The starting design is an 89-residue helical minibinder that rests against a bacterial BolA family transcriptional regulator. Every structure and outcome described here is predicted, and none is measured.

Target sequence: MEAQTIRALLEQAFPNAAELDVEDRTGTGDHFQVTVASAEFDGLSLLDQHRQVNAALAVPLGDGSIHELRISTKGTE

Starting design: SILKELKKVLSKEQFDFYNDEVNGRGDASAREARRLATSIFRTLYRKSKSKKAKRLILKAFKDFQKYGLALASLFLLEAAEYFVRYLNQ

Modelled complex:
């Protein structure tokens, strides 16, 4: 799985994100770090923020393309 | 807050790992991360006073066993939420 594919899914789910970054941590295409800063997360619990990211990546998470996913989320306020 | 309540029941090693994992940080090996996550689920299960919380935490743990480190932060966050939600039940 390429990091750009992960990034495209996140851009579709969070088109107005203040920060959006995807890193292939190991260069092996299955260990990713993602960072999403979005006003949509303002007032949401960390759990609900992670649920939105997991929903955006449902396909690669579901088909086993991702072996490890590190998620950093925050609001803008 | 959830972190405040977790600090009361988790060891320092467990708490530091939880905080790193749910914030997308840390340098634990896959084996160490699985061991620590497992220990957190077990601690929260044992420390829960509510049968409903125990059932929900066990479900999150079973999901973690199935999906592994790809969804570890999600299921840890769920278990912590269930633990805190039912502290008074």
């Amino acid at each position: 799985m390429e990091a750009q594919t992960i990034r495209a899914l996140l851009e579709q789910a969070f088109p107005n994100a203040a920060e959006l970054d995807v890193e292939d941590r190991t260069g092996t295409g299955d260990h990713f770090q993602v960072t999403v800063a979005s006003a949509e997360f303002d007032g949401l619990s960390l759990l609900d923020q992670h649920r939105q990211v997991n929903a955006a990546l449902a396909v690669p998470l579901g088909d086993g393309s991702i072996h490890e996913l590190r998620i950093s989320t925050k609001g803008t306020e | 807050s959830i972190l405040k309540e977790l600090k009361k029941v988790l060891s320092k090693e467990q708490f530091d790992f939880y905080n790193d994992e749910v914030n997308g940080r840390g340098d634990a090996s896959a084996r160490e991360a699985r061991r620590l996550a497992t220990s957190i689920f077990r601690t929260l299960y044992r420390k829960s006073k509510s049968k409903k919380a125990k059932r929900l935490i066990l479900k999150a743990f079973k999901d973690f066993q199935k999906y592994g480190l790809a969804l570890a932060s999600l299921f840890l966050l769920e278990a912590a939420e269930y633990f805190v939600r039912y502290l008074n039940q």

On binder helix 5, Leu77 lies against target Leu46, Leu47 and His50, and Ser73 hydrogen bonds to that histidine. Binder Glu78 and Glu81 touch target Leu47, and Glu78 forms a salt bridge with target Arg51. From helix 2, Val22 meets target Leu46 and His50. Two binder loops complete the interface: Gly24 and Gly26 bond to the target's strands, while Leu69, Ala70 and Leu71 meet target Glu68, His67 and Leu61, respectively.

Each round modifies the parent sequence, meaning the best design so far.

## Round 1: G24M

When introduced into this binder, G24M is predicted to impair binding severely. The backbone of loop residue Gly24 hydrogen bonds to target Gln33 and to the backbone of target Ile71. With methionine, the binder cannot be placed reliably, which suggests that this close approach leaves no room for a side chain.

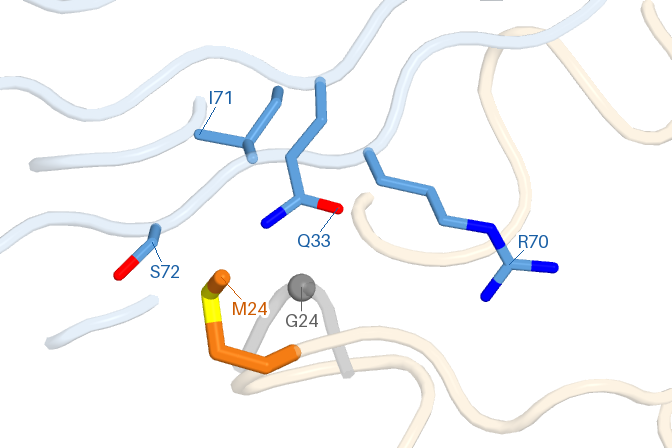
G24M beside target Gln33, Arg70, Ile71 and Ser72, with the old side chain gray, the new one orange and target residues blue. Only one of the repeated predictions is pictured each time, with dashes for its possible hydrogen bonds; the description keeps to bonds found in a majority of the models.

## Round 2: S29P and L71V

Computed against the parent sequence, S29P with L71V is about flat for binding. Loop position 29 makes no lasting target contact as either residue. Leu71 rests on target Leu61, whereas the shorter valine only grazes Leu61 and Asn54. Binder Leu74 gains contact with target Arg51 and Asn54, perhaps compensating. Neither substitution is kept.

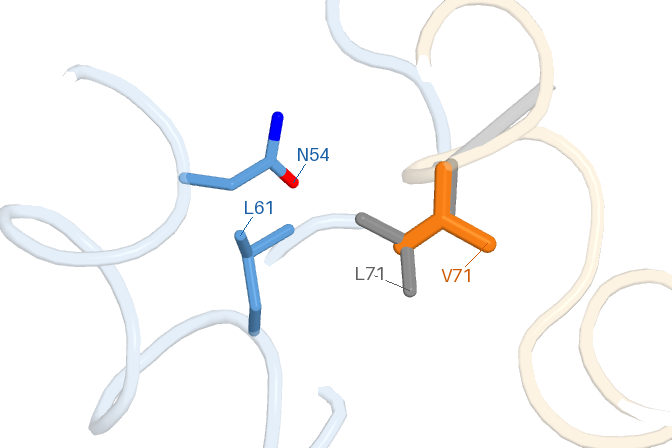
L71V beside target Asn54 and Leu61.

## Round 3: G24V and A70S

For G24V with A70S, the prediction is a major setback. Gly24 and Ala70 originally pair with the backbones of target Ile71 and His67, but the variant has no dependable bound arrangement. Round 1 makes the loss of glycine the likelier cause, although the substitutions are not separated here.

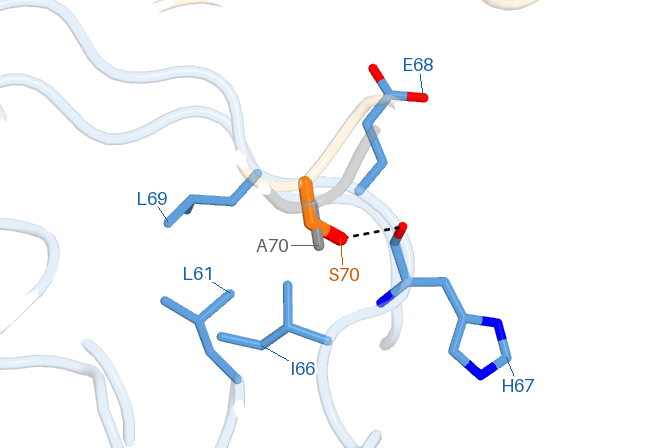
A70S beside target Leu61, Ile66, His67, Glu68 and Leu69.

## Round 4: G26L

G26L is expected to weaken the complex. This loop position keeps its backbone hydrogen bond to target Arg70, and leucine adds packing against the same residue. The contacts do not explain the loss; the loop may need glycine's conformational freedom.

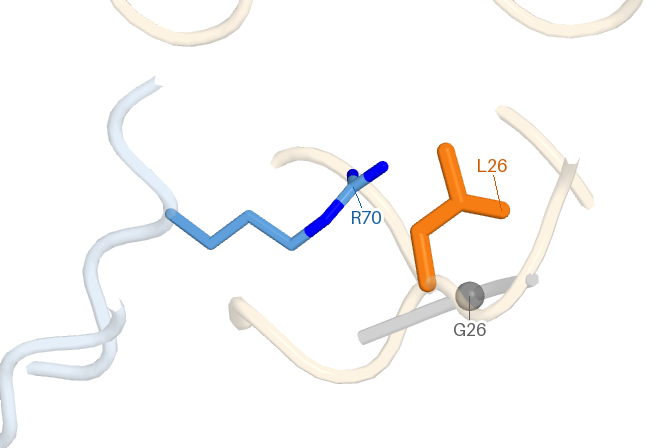
G26L beside target Arg70.

## Round 5: N23I

For the N23I variant, modelled binding shows a large loss relative to the parent sequence. Asn23, in helix 2, brushes target Leu46, Ile71 and Ser72. Isoleucine settles against Leu46 alone, and binder Glu81 leaves target Leu47. A branched, nonpolar side chain may shift how the binder sits.

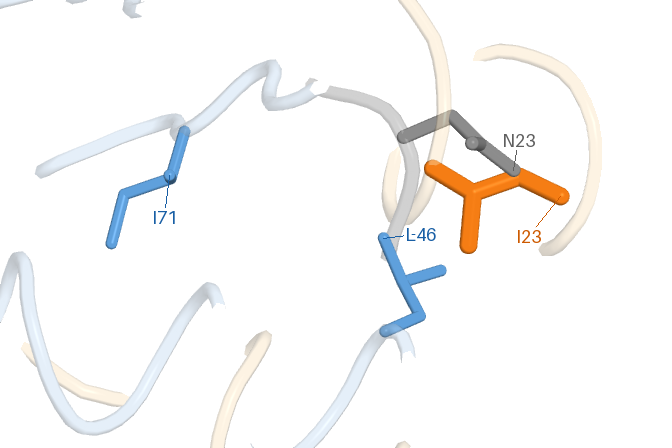
N23I beside target Leu46 and Ile71.

## Round 6: I40V and A70S

The effect of I40V with A70S on predicted binding is negative. Position 40, in helix 3, stays out of steady contact. Ser70 retains the backbone bond to target His67 and adds contact with Ile66. Binder Leu71 reaches target Asn54, but Glu81 loses target Leu47. Either substitution could be responsible.

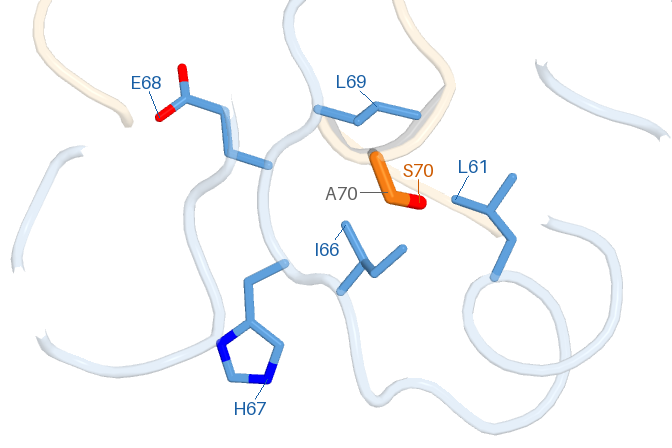
A70S with target Leu61 and Ile66 through Leu69.

## Round 7: L69S

Placed in this binder, L69S impairs computed binding. The loop leucine lies against target Glu68, while serine instead hydrogen bonds to the backbone of target His67. That bond, even with new contact between binder Leu74 and target Arg51, apparently cannot replace the larger side chain's packing.

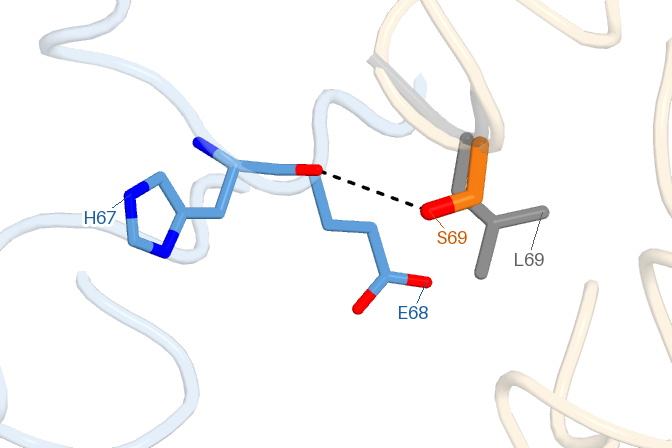
L69S beside target His67 and Glu68.

## Round 8: K62R

Compared with the parent sequence, K62R is computed to be roughly flat for binding. The substitution preserves a positive charge at a helix 4 position where neither residue engages the target. It is not retained.

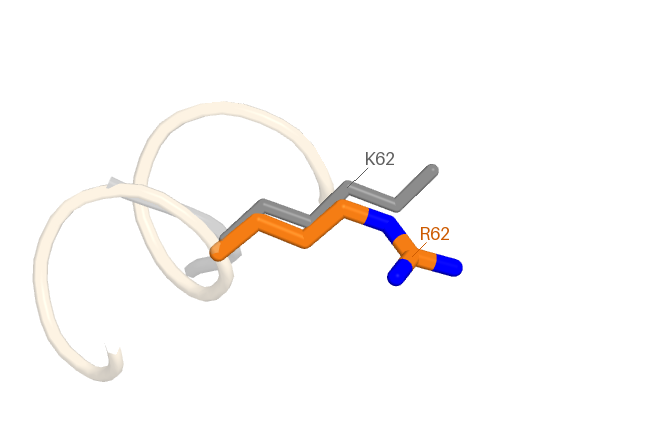
K62R, with no target residue near enough to be drawn.

## Round 9: A70W

A70W amounts to a large predicted setback. Tryptophan touches target Leu61, His67 and Glu68, but the backbone bond to His67 disappears, and binder Leu71 loses target Leu61. The bulky ring probably pushes the loop out of position.

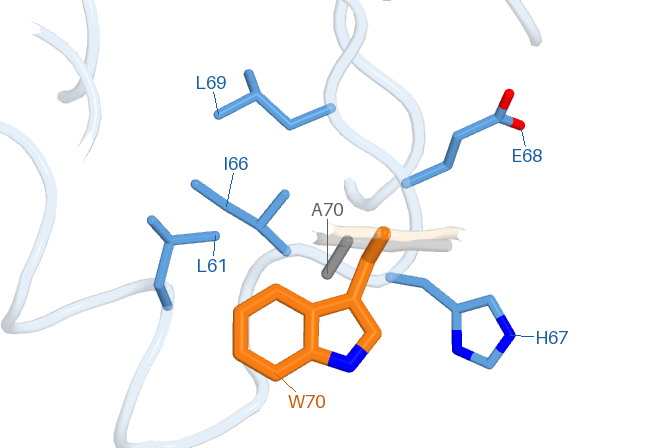
A70W beside target Leu61, Ile66, His67, Glu68 and Leu69.

## Round 10: L71N

L71N is expected to strengthen the complex. The loop trades nonpolar contact with target Leu61 for a hydrogen bond to target Asn54, whose amide is a natural partner for another amide. Binder Leu74 also gains target Arg51 and Asn54. Because those Leu74 contacts appear without benefit in round 2, the hydrogen bond is the likelier explanation. L71N enters the parent sequence.

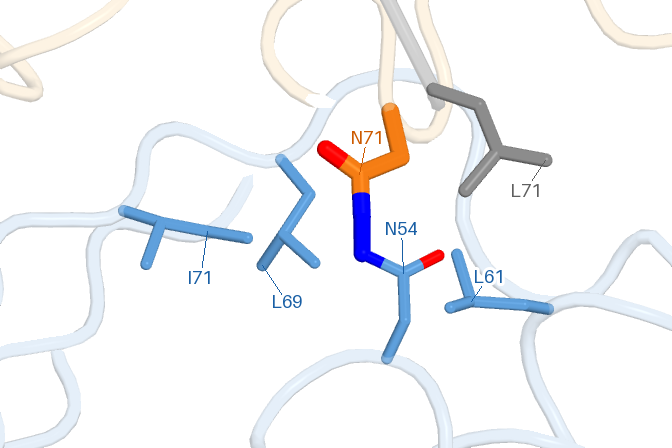
L71N beside target Asn54, Leu61, Leu69 and Ile71.

## Round 11: A72G

For the A72G variant, modelled binding shows a gain over the parent sequence. Ala72 has no stable target contact, and glycine only skims target Leu69. Nearby, binder Asn71 adds a backbone bond to target Asn54, Leu74 shifts from target Asn54 to His50, and Ser73 loses its bond to that histidine. Glycine may let the loop settle more favorably. A72G is carried forward.

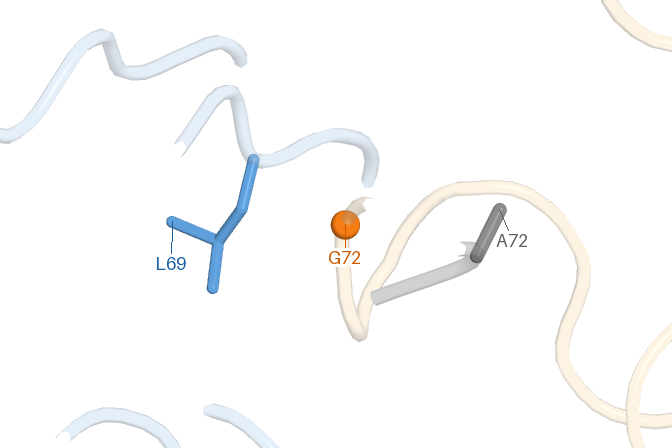
A72G beside target Leu69.

## Round 12: S29P

The predicted effect of S29P on binding is essentially neutral. Neither serine nor proline holds a contact from this loop position, although binder Ala70 now nestles against target His67. The parent sequence keeps Ser29.

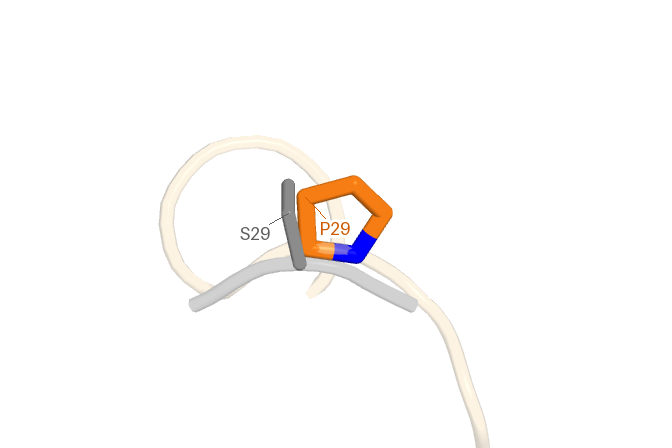
S29P, with no target residue close enough to appear.

## Round 13: N71L

When introduced into the parent sequence, N71L is predicted to impair binding. Both hydrogen bonds to target Asn54 give way to glancing contact with Asn54 and Leu61, and binder Leu74 loses target His50. This reversal supports a preference for a polar partner to Asn54, even with Gly72 present.

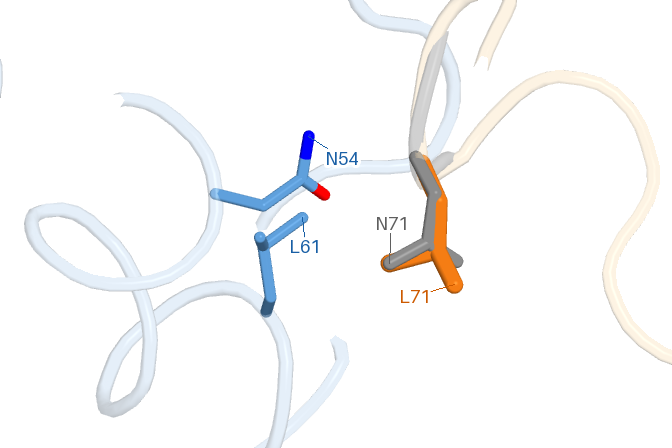
N71L beside target Asn54 and Leu61.

## Round 14: V22Y

Computed against the parent sequence, V22Y is strongly negative for binding. Tyrosine still meets target Leu46 from helix 2, but loses the backbone bond to target His50. Binder Gly24 also loses its pairing with target Ile71, while Gly72 gains one with target Leu69. The larger ring plausibly levers the Gly24 loop away from the strand.

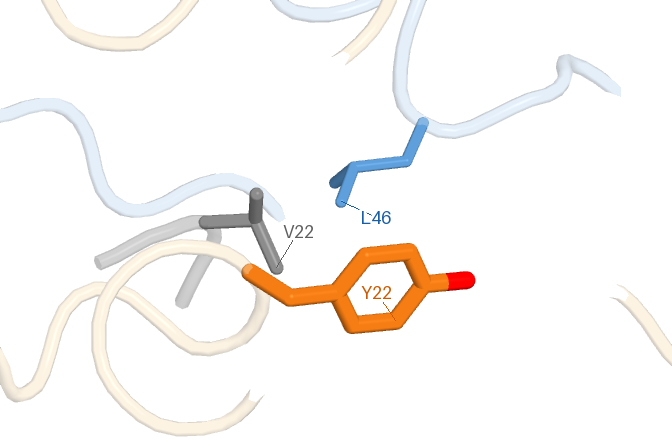
V22Y beside target Leu46.

## Round 15: I2S and Y67R

For I2S with Y67R, the prediction is an improvement. Position 2, in helix 1, has no persistent target contact before or after. Tyr67, in helix 4, has none either, but arginine reaches the backbone of target Leu61, as suits a long hydrogen bond donor. That bond is a plausible source of the gain, though I2S may contribute. Both substitutions are kept.

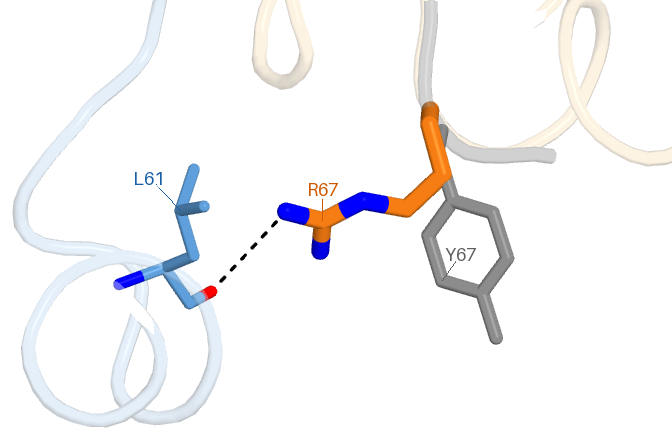
Y67R beside target Leu61.

## Round 16: R67E

R67E is expected to weaken the complex greatly. Glutamate cannot donate to a backbone carbonyl, and the bond to target Leu61 vanishes. Binder Asn71 loses its backbone bond to target Asn54, and Leu74 leaves target His50, although Ser73 regains its bond there. With Ser2 unchanged, this comparison shows that position 67 itself matters.

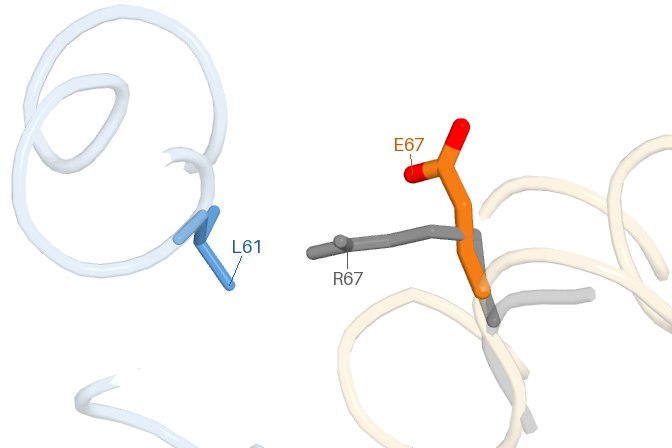
R67E beside target Leu61.

## Round 17: R67S and L69G

For the variant carrying R67S and L69G, modelled binding shows a loss relative to the parent sequence. Ser67 falls short of target Leu61. Binder Leu69 packs against target Glu68 and by now pairs with the backbone of target Leu69, whereas glycine merely brushes target His67.

The surroundings rearrange. Binder Ala70 switches its backbone bond from target His67 to Leu69, and binder Arg34 bonds to the His67 backbone. Binder Asn71 gains target Leu61 but loses its backbone bond to Asn54, and binder Leu74 leaves target His50. Both shortened side chains may contribute, and neither is kept.

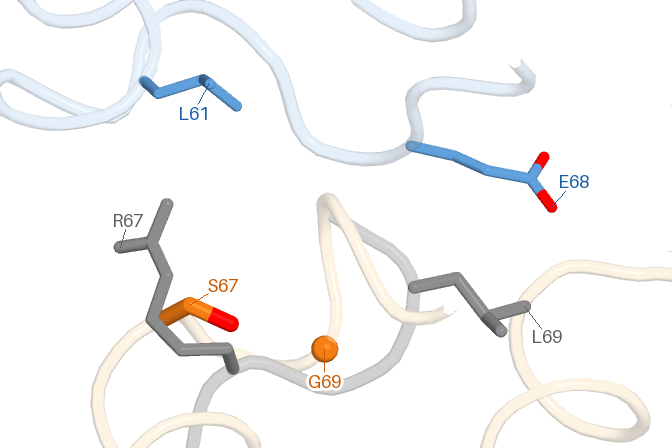
L69G and R67S beside target Leu61 and Glu68.

## The resulting design

The best design comes from round 15 and carries I2S, Y67R, L71N and A72G. It is predicted to bind far better than the starting design, with a confidently modelled interface.

Final design: SSLKELKKVLSKEQFDFYNDEVNGRGDASAREARRLATSIFRTLYRKSKSKKAKRLILKAFKDFQKRGLANGSLFLLEAAEYFVRYLNQ

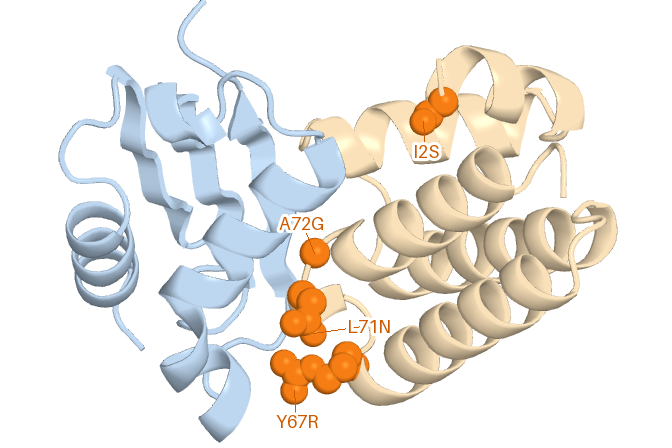
The whole final complex, with the target pale blue, the binder pale orange and side chains that differ from the start as orange spheres.

The predictions favor a binder that combines helix packing with closely fitted loops. Binder Val22, Leu74 and Leu77 supply nonpolar surface across target Leu46, Leu47, His50 and Arg51, supported by Glu81 and the Glu78 salt bridge, although the helix 5 positions are not varied here. Binder Asn23, Gly24, Gly26 and Ala28 make backbone hydrogen bonds with the strand surface formed by target Gln33, Arg70, Ile71 and Ser72.

Around the other loop, the predictions favor a long donor such as arginine at binder position 67, leucine at 69, a small alanine at 70, asparagine at 71 to partner target Asn54, and glycine at 72. They disfavor added bulk at binder positions 22, 24, 26 and 70, isoleucine at 23, a shortened side chain at 69 and an acidic residue at 67. On this target, extra side chain contact appears to be a poor exchange for an existing backbone hydrogen bond.